# Nanobody substitutions against a nitroreductase family oxidoreductase

The target is a nitroreductase family deazaflavin-dependent oxidoreductase from Naasia lichenicola.

Target sequence: MDATDDGQPDQLQFNAQVIEQFRAGGEVQGLHRERLVLLTTTGRRSGEQITAPMMFHLDGGVPVVIASNMGALAHPGWFLNLEADPEVTVELPDKAYRSRAVVLDGAEYDRVWADVTRDSPFFLEHQAQTPRRIPLVSLPAL

Starting nanobody, numbered sequentially along the chain: EVQLVESGGGVVQPGGSLRLSCVASRITLAGRIMAWYRQTPGNQRDWLATIDFLFYTSYADSVKGRFTVSRDNAKNTVYLQMNSLRPEDTALYYCRDRFEGYWGQGTLVTVSS

Here is the predicted structure of the unmutated complex.
């Protein structure tokens, strides 16, 4: 999920609420804190820091985020941002770090995609809805 | 046009049960985090329950142990099973994606003797 100018006021408020609660260290209302990551990218147009909450997959202990954008034709904004500037901040429930995001390809993509879709089969439905290959982004610590 | 249609409301006695349904059109619910809310006149909508795309659930204290949220992605539907209903559960019930602002018409639940 990414923040955009065309988001509705309720959606922007909900994202801000999630971010605030997550950073405070307690419960995140209606969500499981341990399953969330906050990804902060540099806006490719604005140059501003943009934070988006999302779920993540672990590959050998390294977070991987999936740019499915619910199967939409366009990539999510956070993915476009990190393509332009791969230096990102990752906030997990118990730690935060800087990462140079790695867009997976080749055999590594195939391996992680197989794991991701085994755990979360709905990503196959998302992939079927769009001609773009859904990116997988690894977030190793610097 | 995205629509979320809630149904299954009605009049029930205290202690009774109802099952609410939320059917989406023109969007796929698979991959979304879906939530149930309720509203009484003059008040804001209160969050009740959330189910994520891996079927993990969370509940407000007021309904924990009495309400169960579930989903059937093949039917593009989310459910709220409500047991041990009380008069204070009387409200208009809504389902919604946790992050996107689509409100449906709601379904009315009235708990009265």
């Amino acid at each position: 999920m990414d923040a955009t100018d065309d988001g509705q006021p309720d959606q922007l408020q909900f994202n801000a609420q999630v971010i605030e609660q997550f950073r405070a260290g307690g419960e995140v209302q209606g969500l499981h804190r341990e399953r969330l990551v906050l990804l902060t990218t540099t806006g490719r147009r604005s140059g501003e820091q943009i934070t988006a909450p999302m779920m993540f997959h672990l590959d050998g202990g390294v977070p991987v985020v999936i740019a499915s954008n619910m199967g939409a034709l366009a990539h999510p904004g956070w993915f476009l941002n990190l393509e332009a500037d791969p230096e990102v901040t990752v906030e997990l429930p118990d730690k935060a770090y800087r990462s140079r995001a790695v867009v997976l390809d080749g055999a590594e993509y195939d391996r992680v995609w197989a794991d991701v879709t085994r755990d979360s089969p709905f990503f196959l439905e998302h992939q079927a809805q769009t001609p773009r290959r859904i990116p997988l982004v690894s977030l190793p610590a610097l | 046009e995205v629509q979320l249609v809630e149904s299954g409301g009605g009049v029930v006695q205290p202690g009774g049960s109802l099952r609410l349904s939320c059917v989406a059109s023109r969007i796929t619910l698979a991959g979304r985090i879906m939530a149930w809310y309720r509203q009484t006149p003059g008040n804001q909508r209160d969050w009740l329950a959330t189910i994520d795309f891996l079927f993990y659930t969370s509940y407000a204290d007021s309904v924990k142990g009495r309400f169960t949220v579930s989903r059937d992605n093949a039917k593009n539907t989310v459910y709220l099973q409500m047991n041990s209903l009380r008069p204070e559960d009387t409200a208009l019930y809504y389902c919604r994606d946790r992050f996107e602002g689509y409100w449906g018409q709601g379904t009315l639940v009235t708990v009265s003797s």

Every structure and every effect on binding described here is a computational prediction, not a measurement.

## 1. T28A+R98S

The starting nanobody, our first reference, has no reliable pose from which to read contacts. What happens when its Thr28 in CDR1 and Arg98 in CDR3 both shrink?

Prediction: The mutant binds worse and is set aside. It also lacks a reliable pose, so contacts cannot explain the difference.

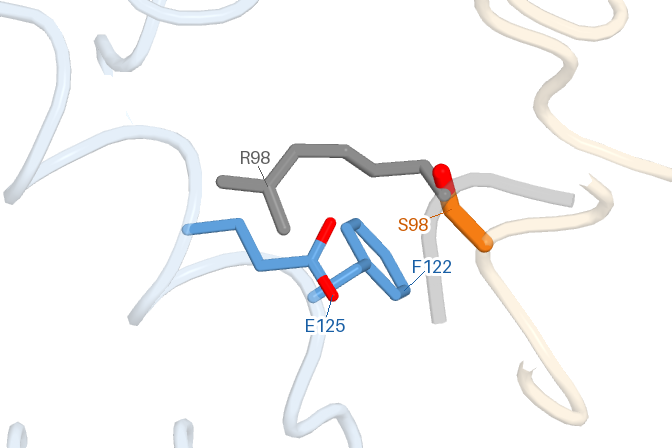
R98S near target Phe122 and Glu125, with the old binder laid onto the new pose; close-ups show the old side chain gray, the new one orange and target residues blue. The close-ups each come from a single predicted structure, whose polar contacts are dashed; some don't hold up in repeat predictions, and the text doesn't count them.

## 2. R98F+E100Y

What if the binder's charged Arg98 and Glu100, CDR3 residues with no dependable contacts, both become aromatic?

Prediction: This mutant is predicted to bind far better and becomes the reference. A defined pose appears, with Phe98 against target Val18 and Leu31 and its backbone hydrogen-bonded to Gln11. Tyr100 lies against target Thr4 and Met70, hydrogen-bonds to Asn69 and pairs backbones with Gln8. Rings probably suit these partly nonpolar surfaces better than charges, though the substitutions share the credit.

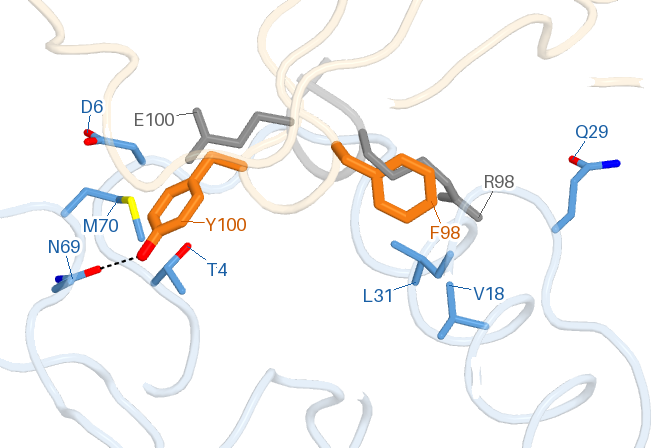
R98F+E100Y with target Val18, Leu31, Asn69 and Met70.

## 3. R32Y+Y56R

The binder's Arg32 in CDR1 rests on target Met70, and its Tyr56 in CDR2 on target Arg35. What follows from exchanging their residue types?

Prediction: Binding is expected to be far worse, and the reference stays. The pose becomes uncertain. Arg56 may repel target Arg35, or a rigid ring may fit poorly at position 32.

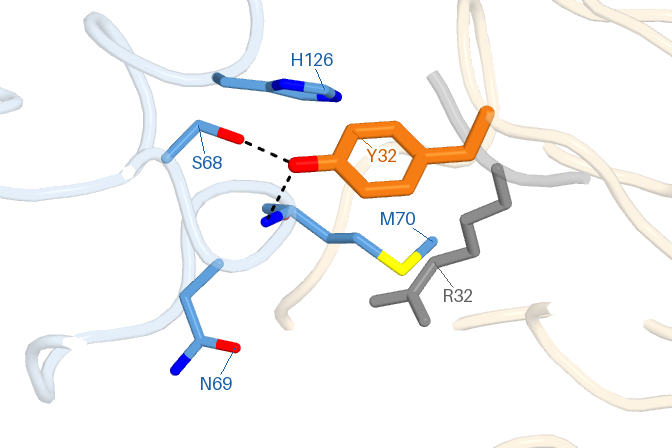
R32Y near target Asn69, Met70 and His126.

## 4. F98G

The binder's Phe98 touches target Val18 and Leu31 and bonds to Gln11 through its backbone. How does glycine compare?

Prediction: Glycine is modelled to bind far worse and is dropped. No dependable pose remains. It could in principle keep the backbone bond, so the likely cause is lost nonpolar packing, perhaps along with a more flexible loop.

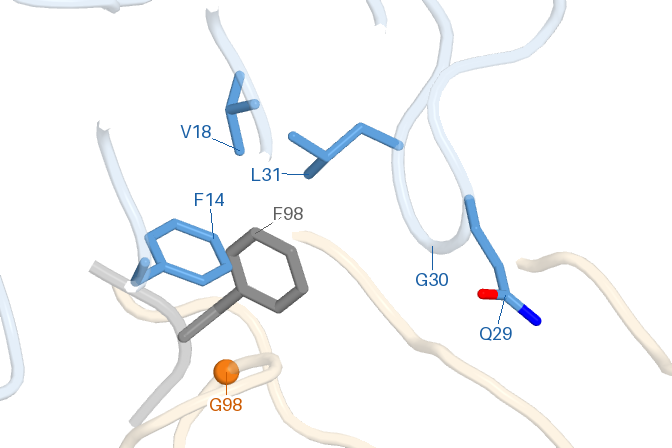
F98G near target Phe14, Val18 and Leu31.

## 5. R32K

The binder's Arg32 lies against target Met70. What does lysine, with the same charge, do there?

Prediction: The mutant binds far worse in the model, leaving the reference unchanged. Lys32 only grazes Met70, and hydrogen bonds disappear from binder Ala30 to target His126 and from binder Arg96 and Phe98 to target Gln11. Charge alone seems insufficient, and arginine's flat guanidinium group may help seat the loops.

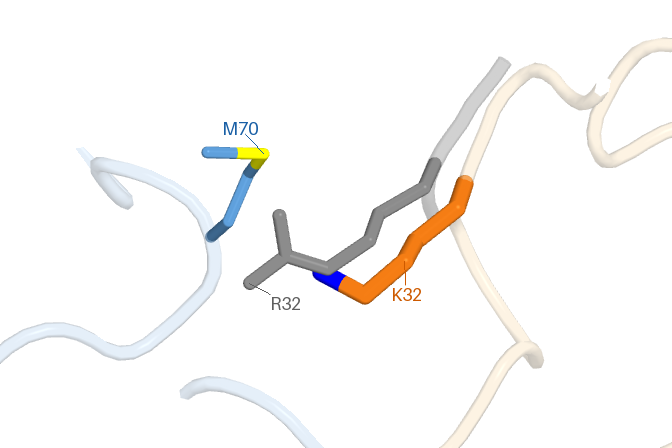
R32K beside target Met70.

## 6. T28I+F53D

The binder's Thr28 hydrogen-bonds to target Gln129, while its Phe53 in CDR2 contacts target Met55 and Phe122. What if the first turns nonpolar and the second acidic?

Prediction: Far better binding is predicted, making this the new reference. Ile28 packs along the target helix at Glu125, His126 and Gln129. Asp53 forms a salt bridge with target Arg35 and still touches Phe122. Binder Leu54 also reaches Arg35, while Tyr100 leaves target Thr4. Both the broader helix contact and the charge pairing plausibly help.

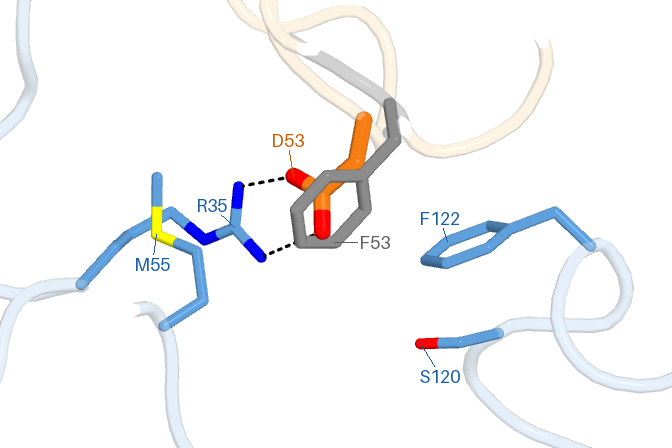
F53D with target Arg35, Met55 and Phe122.

## 7. T50Y+L54I

In the binder's CDR2, Thr50 sits against target Gly30 and hydrogen-bonds to its backbone, while Leu54 touches target Arg35 and Ser120. What comes of tyrosine and isoleucine here?

Prediction: The pair is expected to bind far worse and is not kept. Tyr50 contacts target Gly30 and Leu31 without the hydrogen bond, and Ile54 finds no steady partner. The pose shifts, making some new contacts but loosening CDR1 from target Met70, His126 and Gln129. The bulky ring may displace the binder.

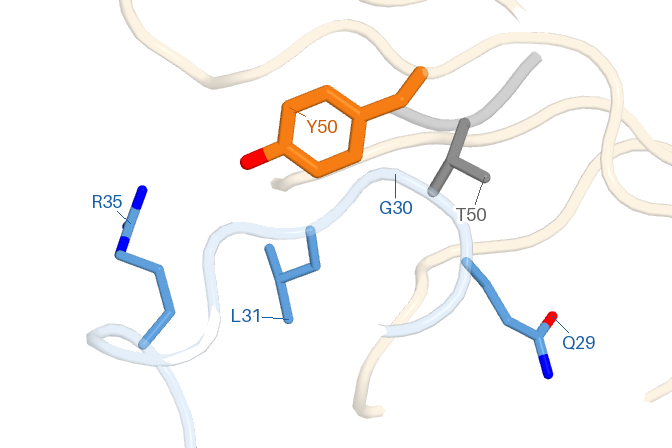
T50Y near target Gln29, Gly30 and Leu31.

## 8. D52Y+Y100R

The binder's Asp52 in CDR2 forms a salt bridge with target Arg35, and its Tyr100 rests on target Met70. What if the acid becomes aromatic and the ring basic?

Prediction: The reference stays, because this mutant is modelled to bind far worse. Tyr52 touches target Leu31, His32, Arg35 and Met55, and Arg100 forms a salt bridge with target Asp6. However, binder positions 52 and 53 both lose their salt bridges to Arg35, which probably outweighs the new contacts.

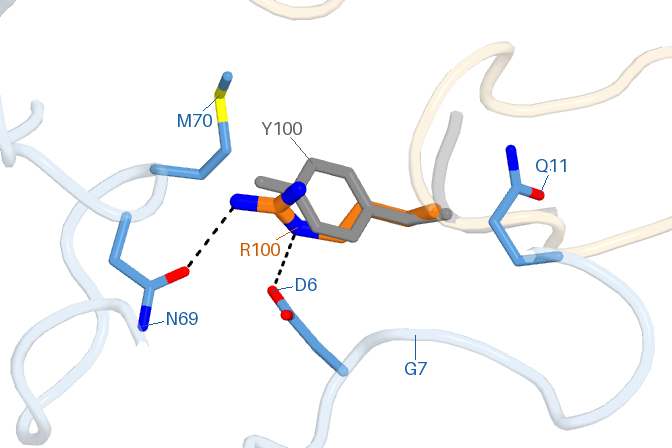
Y100R with target Asp6, Asn69 and Met70.

## 9. D53F+Y100E

The binder's Asp53 pairs with target Arg35 and touches Phe122, while its Tyr100 contacts target Met70. What happens when both return to their starting residues?

Prediction: Computed binding is far worse, so both reversions are discarded. Phe53 regains target Met55 but cannot form the salt bridge, and Glu100 makes only a backbone bond to target Gln8. Binder Phe98 also leaves target Val18. An acid at 100 may be unwelcome near target Asp6.

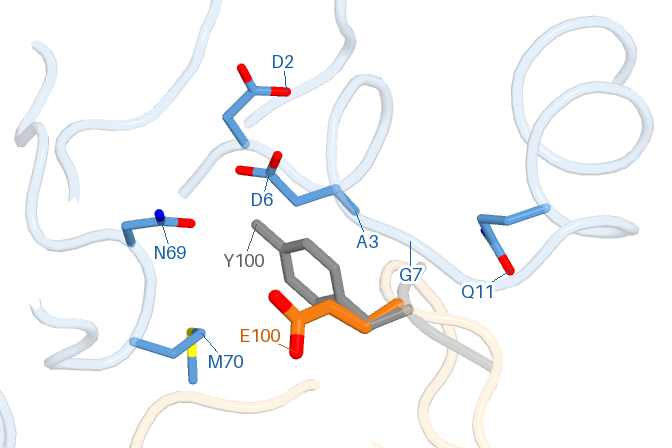
Y100E near target Asp6, Asn69 and Met70.

## 10. A30E

The binder's Ala30 in CDR1 hydrogen-bonds through its backbone to target His126. What does glutamate do here?

Prediction: It is predicted to bind far worse and is dropped. The pose is no longer reliable. A longer, acidic side chain may crowd this close approach or repel nearby target Glu125.

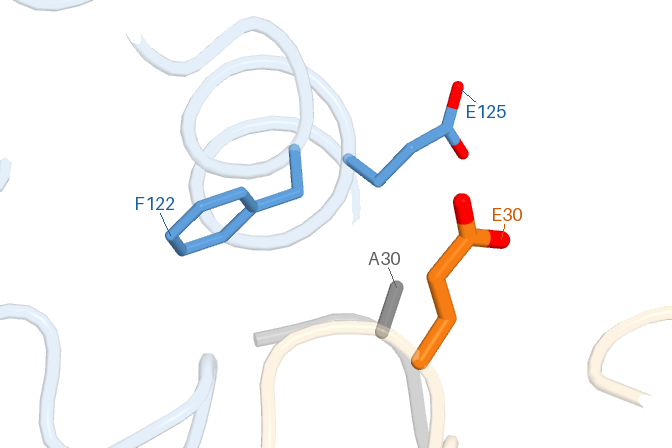
A30E near target Phe122 and Glu125.

## 11. I33V

The binder's Ile33 in CDR1 packs against target Leu31 and Met55. What is the effect of removing one carbon?

Prediction: The mutant is expected to bind better and takes over as the reference. Val33 only brushes those two residues, so direct contacts do not explain the gain. The smaller side chain may give neighboring loops room to settle.

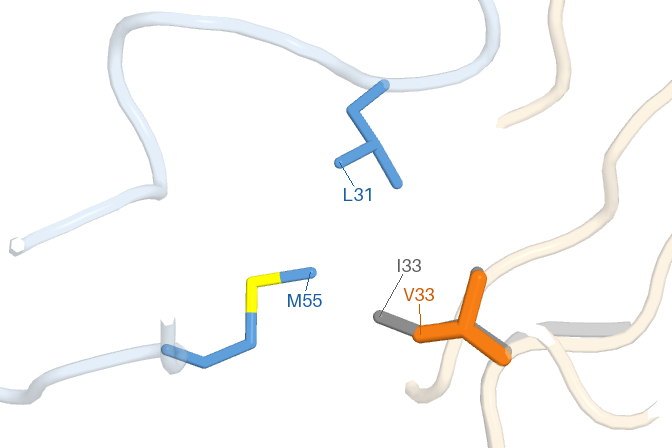
I33V beside target Leu31 and Met55.

## 12. R32S+Y100D

The binder's Arg32 and Tyr100 both touch target Met70. In this reference, Tyr100 also contacts target Asp6 and Gly7 and hydrogen-bonds with Gln8 and Asn69. How do serine and aspartate compare?

Prediction: They bind worse in the model and are not kept. Ser32 hardly reaches Met70, and Asp100 touches Asn69 and Met70 without the hydrogen bonds. Binder Ile27 picks up target Met70 and Ala72, which may explain why the loss is milder than with Lys32.

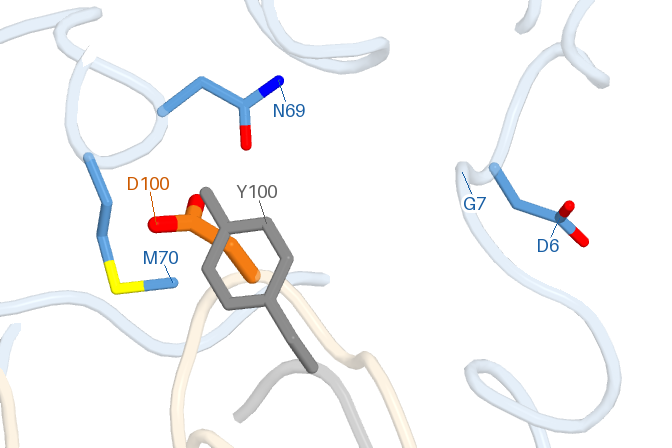
Y100D near target Asp6, Gly7, Asn69 and Met70.

## 13. T50I+F99W

The binder's Thr50 bonds to the backbone of target Gly30, and its Phe99 in CDR3 contacts target Leu31 and Pro53. What if both grow?

Prediction: Far worse binding is computed, and the reference holds. Trp99 adds contacts with target Gln11, Val18 and Leu36, but Ile50, like Tyr50, touches Gly30 and Leu31 without a hydrogen bond. Binder Trp47 also loses target Gln29. Losing the threonine hydroxyl may be the cost, although crowding by tryptophan is equally possible.

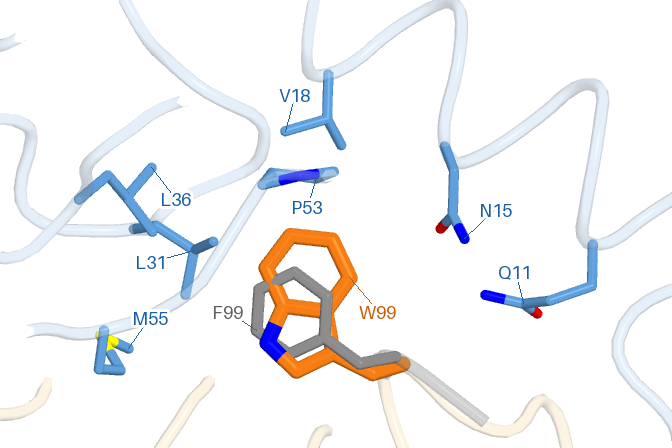
F99W with target Val18, Leu31, Leu36 and Pro53.

## 14. I28T+D53K

The binder's Ile28 lies along target Glu125, His126 and Gln129, and its Asp53 pairs with target Arg35. What follows from restoring threonine and reversing the charge?

Prediction: This mutant is predicted to bind far worse and is set aside. Thr28 makes just a hydrogen bond to Gln129. Lys53 touches target Met55 and Phe122 but loses the salt bridge, and may repel Arg35. Binder Arg96 and Phe98 also release target Gln11.

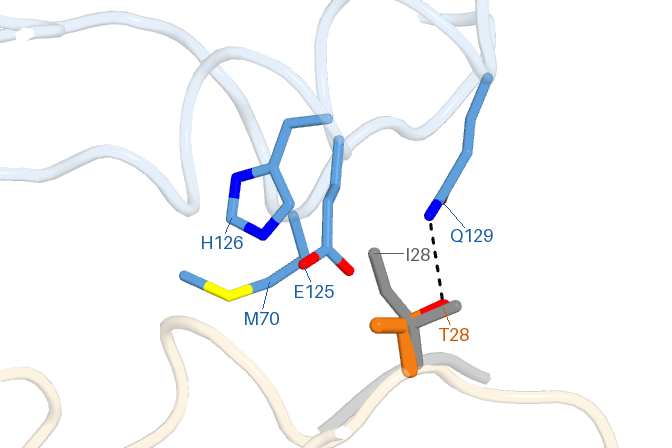
I28T with target Glu125, His126 and Gln129.

## 15. T57I

The binder's Thr57 in CDR2 hydrogen-bonds through its backbone to target His32. Does isoleucine change anything?

Prediction: Modelled binding is about the same, and the reference keeps threonine. Ile57 makes the same bond, presumably because it does not depend on the side chain.

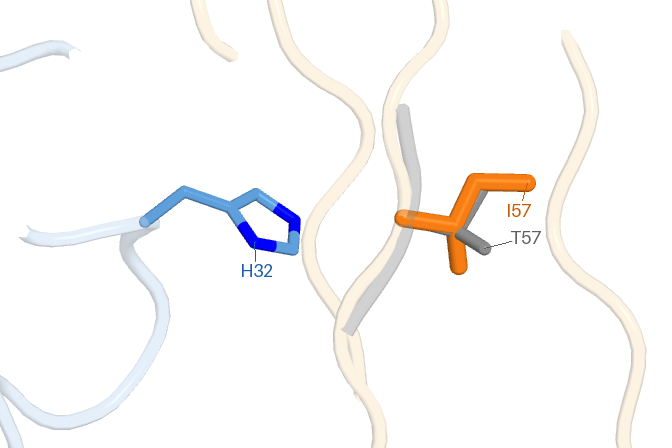
T57I beside target His32.

## 16. D53F+Y100D

The binder's Asp53 pairs with target Arg35, while its Tyr100 spans target Asp6 to Gln8, Asn69 and Met70. What if the acid and the aromatic ring trade places?

Prediction: The mutant is expected to bind far worse and is not adopted. Phe53 touches target Met55 and Phe122 without a salt bridge, Asp100 barely reaches target Gln11 and Met70, and binder Tyr102 leaves target Gln8. Both sites probably suffer, but their shares cannot be separated.

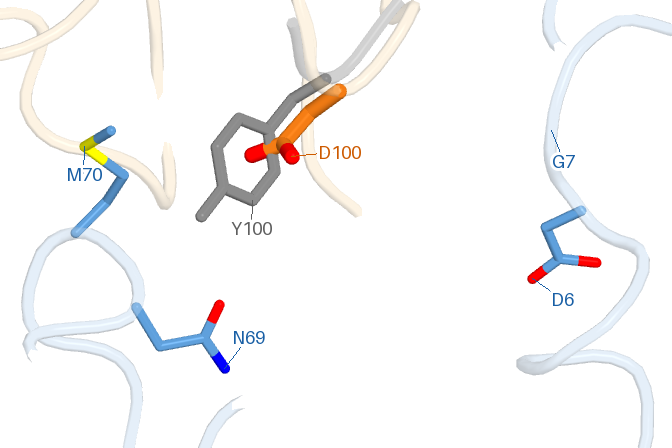
Y100D near target Asp6, Gly7, Asn69 and Met70.

## What does this target want from a binder?

The best design is mutant 11, carrying T28I+I33V+F53D+R98F+E100Y. It has a confidently modelled interface and is predicted to bind far better than the start.

Final sequence: EVQLVESGGGVVQPGGSLRLSCVASRIILAGRVMAWYRQTPGNQRDWLATIDDLFYTSYADSVKGRFTVSRDNAKNTVYLQMNSLRPEDTALYYCRDFFYGYWGQGTLVTVSS

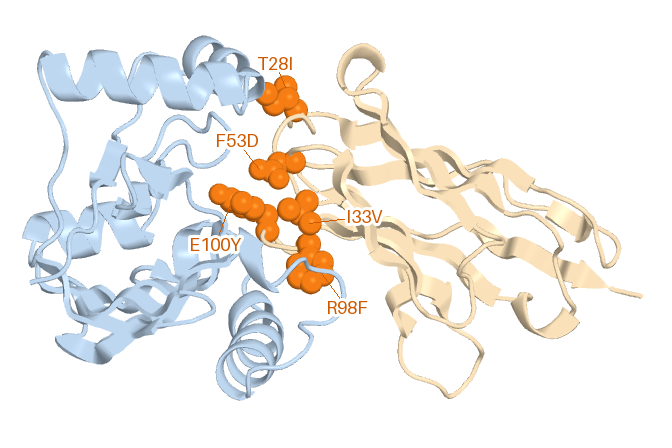
The final complex, with the target pale blue, the binder pale orange and side chains that differ from the start as orange spheres.

In CDR3, the predictions favor aromatic side chains: Phe98 against target Val18 and Leu31, Phe99 against Leu31 and Pro53, and Tyr100 between the target's N-terminal segment and Met70. Binder Arg96 and the backbones of Phe98 and Gly101 hydrogen-bond to target Gln11.

In CDR2, they favor acids at 52 and 53 to pair with target Arg35, flanked by binder Leu54 and Tyr56. Small, polar Thr50 suits the backbone of target Gly30, while position 57 accepts threonine or isoleucine.

In CDR1, they favor Ile28 along the target helix, small Ala30 beside target His126, Arg32 on target Met70, and valine over isoleucine at 33.

The clearest things to avoid, each tested alone, are glycine at binder position 98, lysine at 32 and glutamate at 30. Paired substitutions also argue, less directly, against bulk at 50, a charge at 100, and removing the acids or adding positive charge around target Arg35.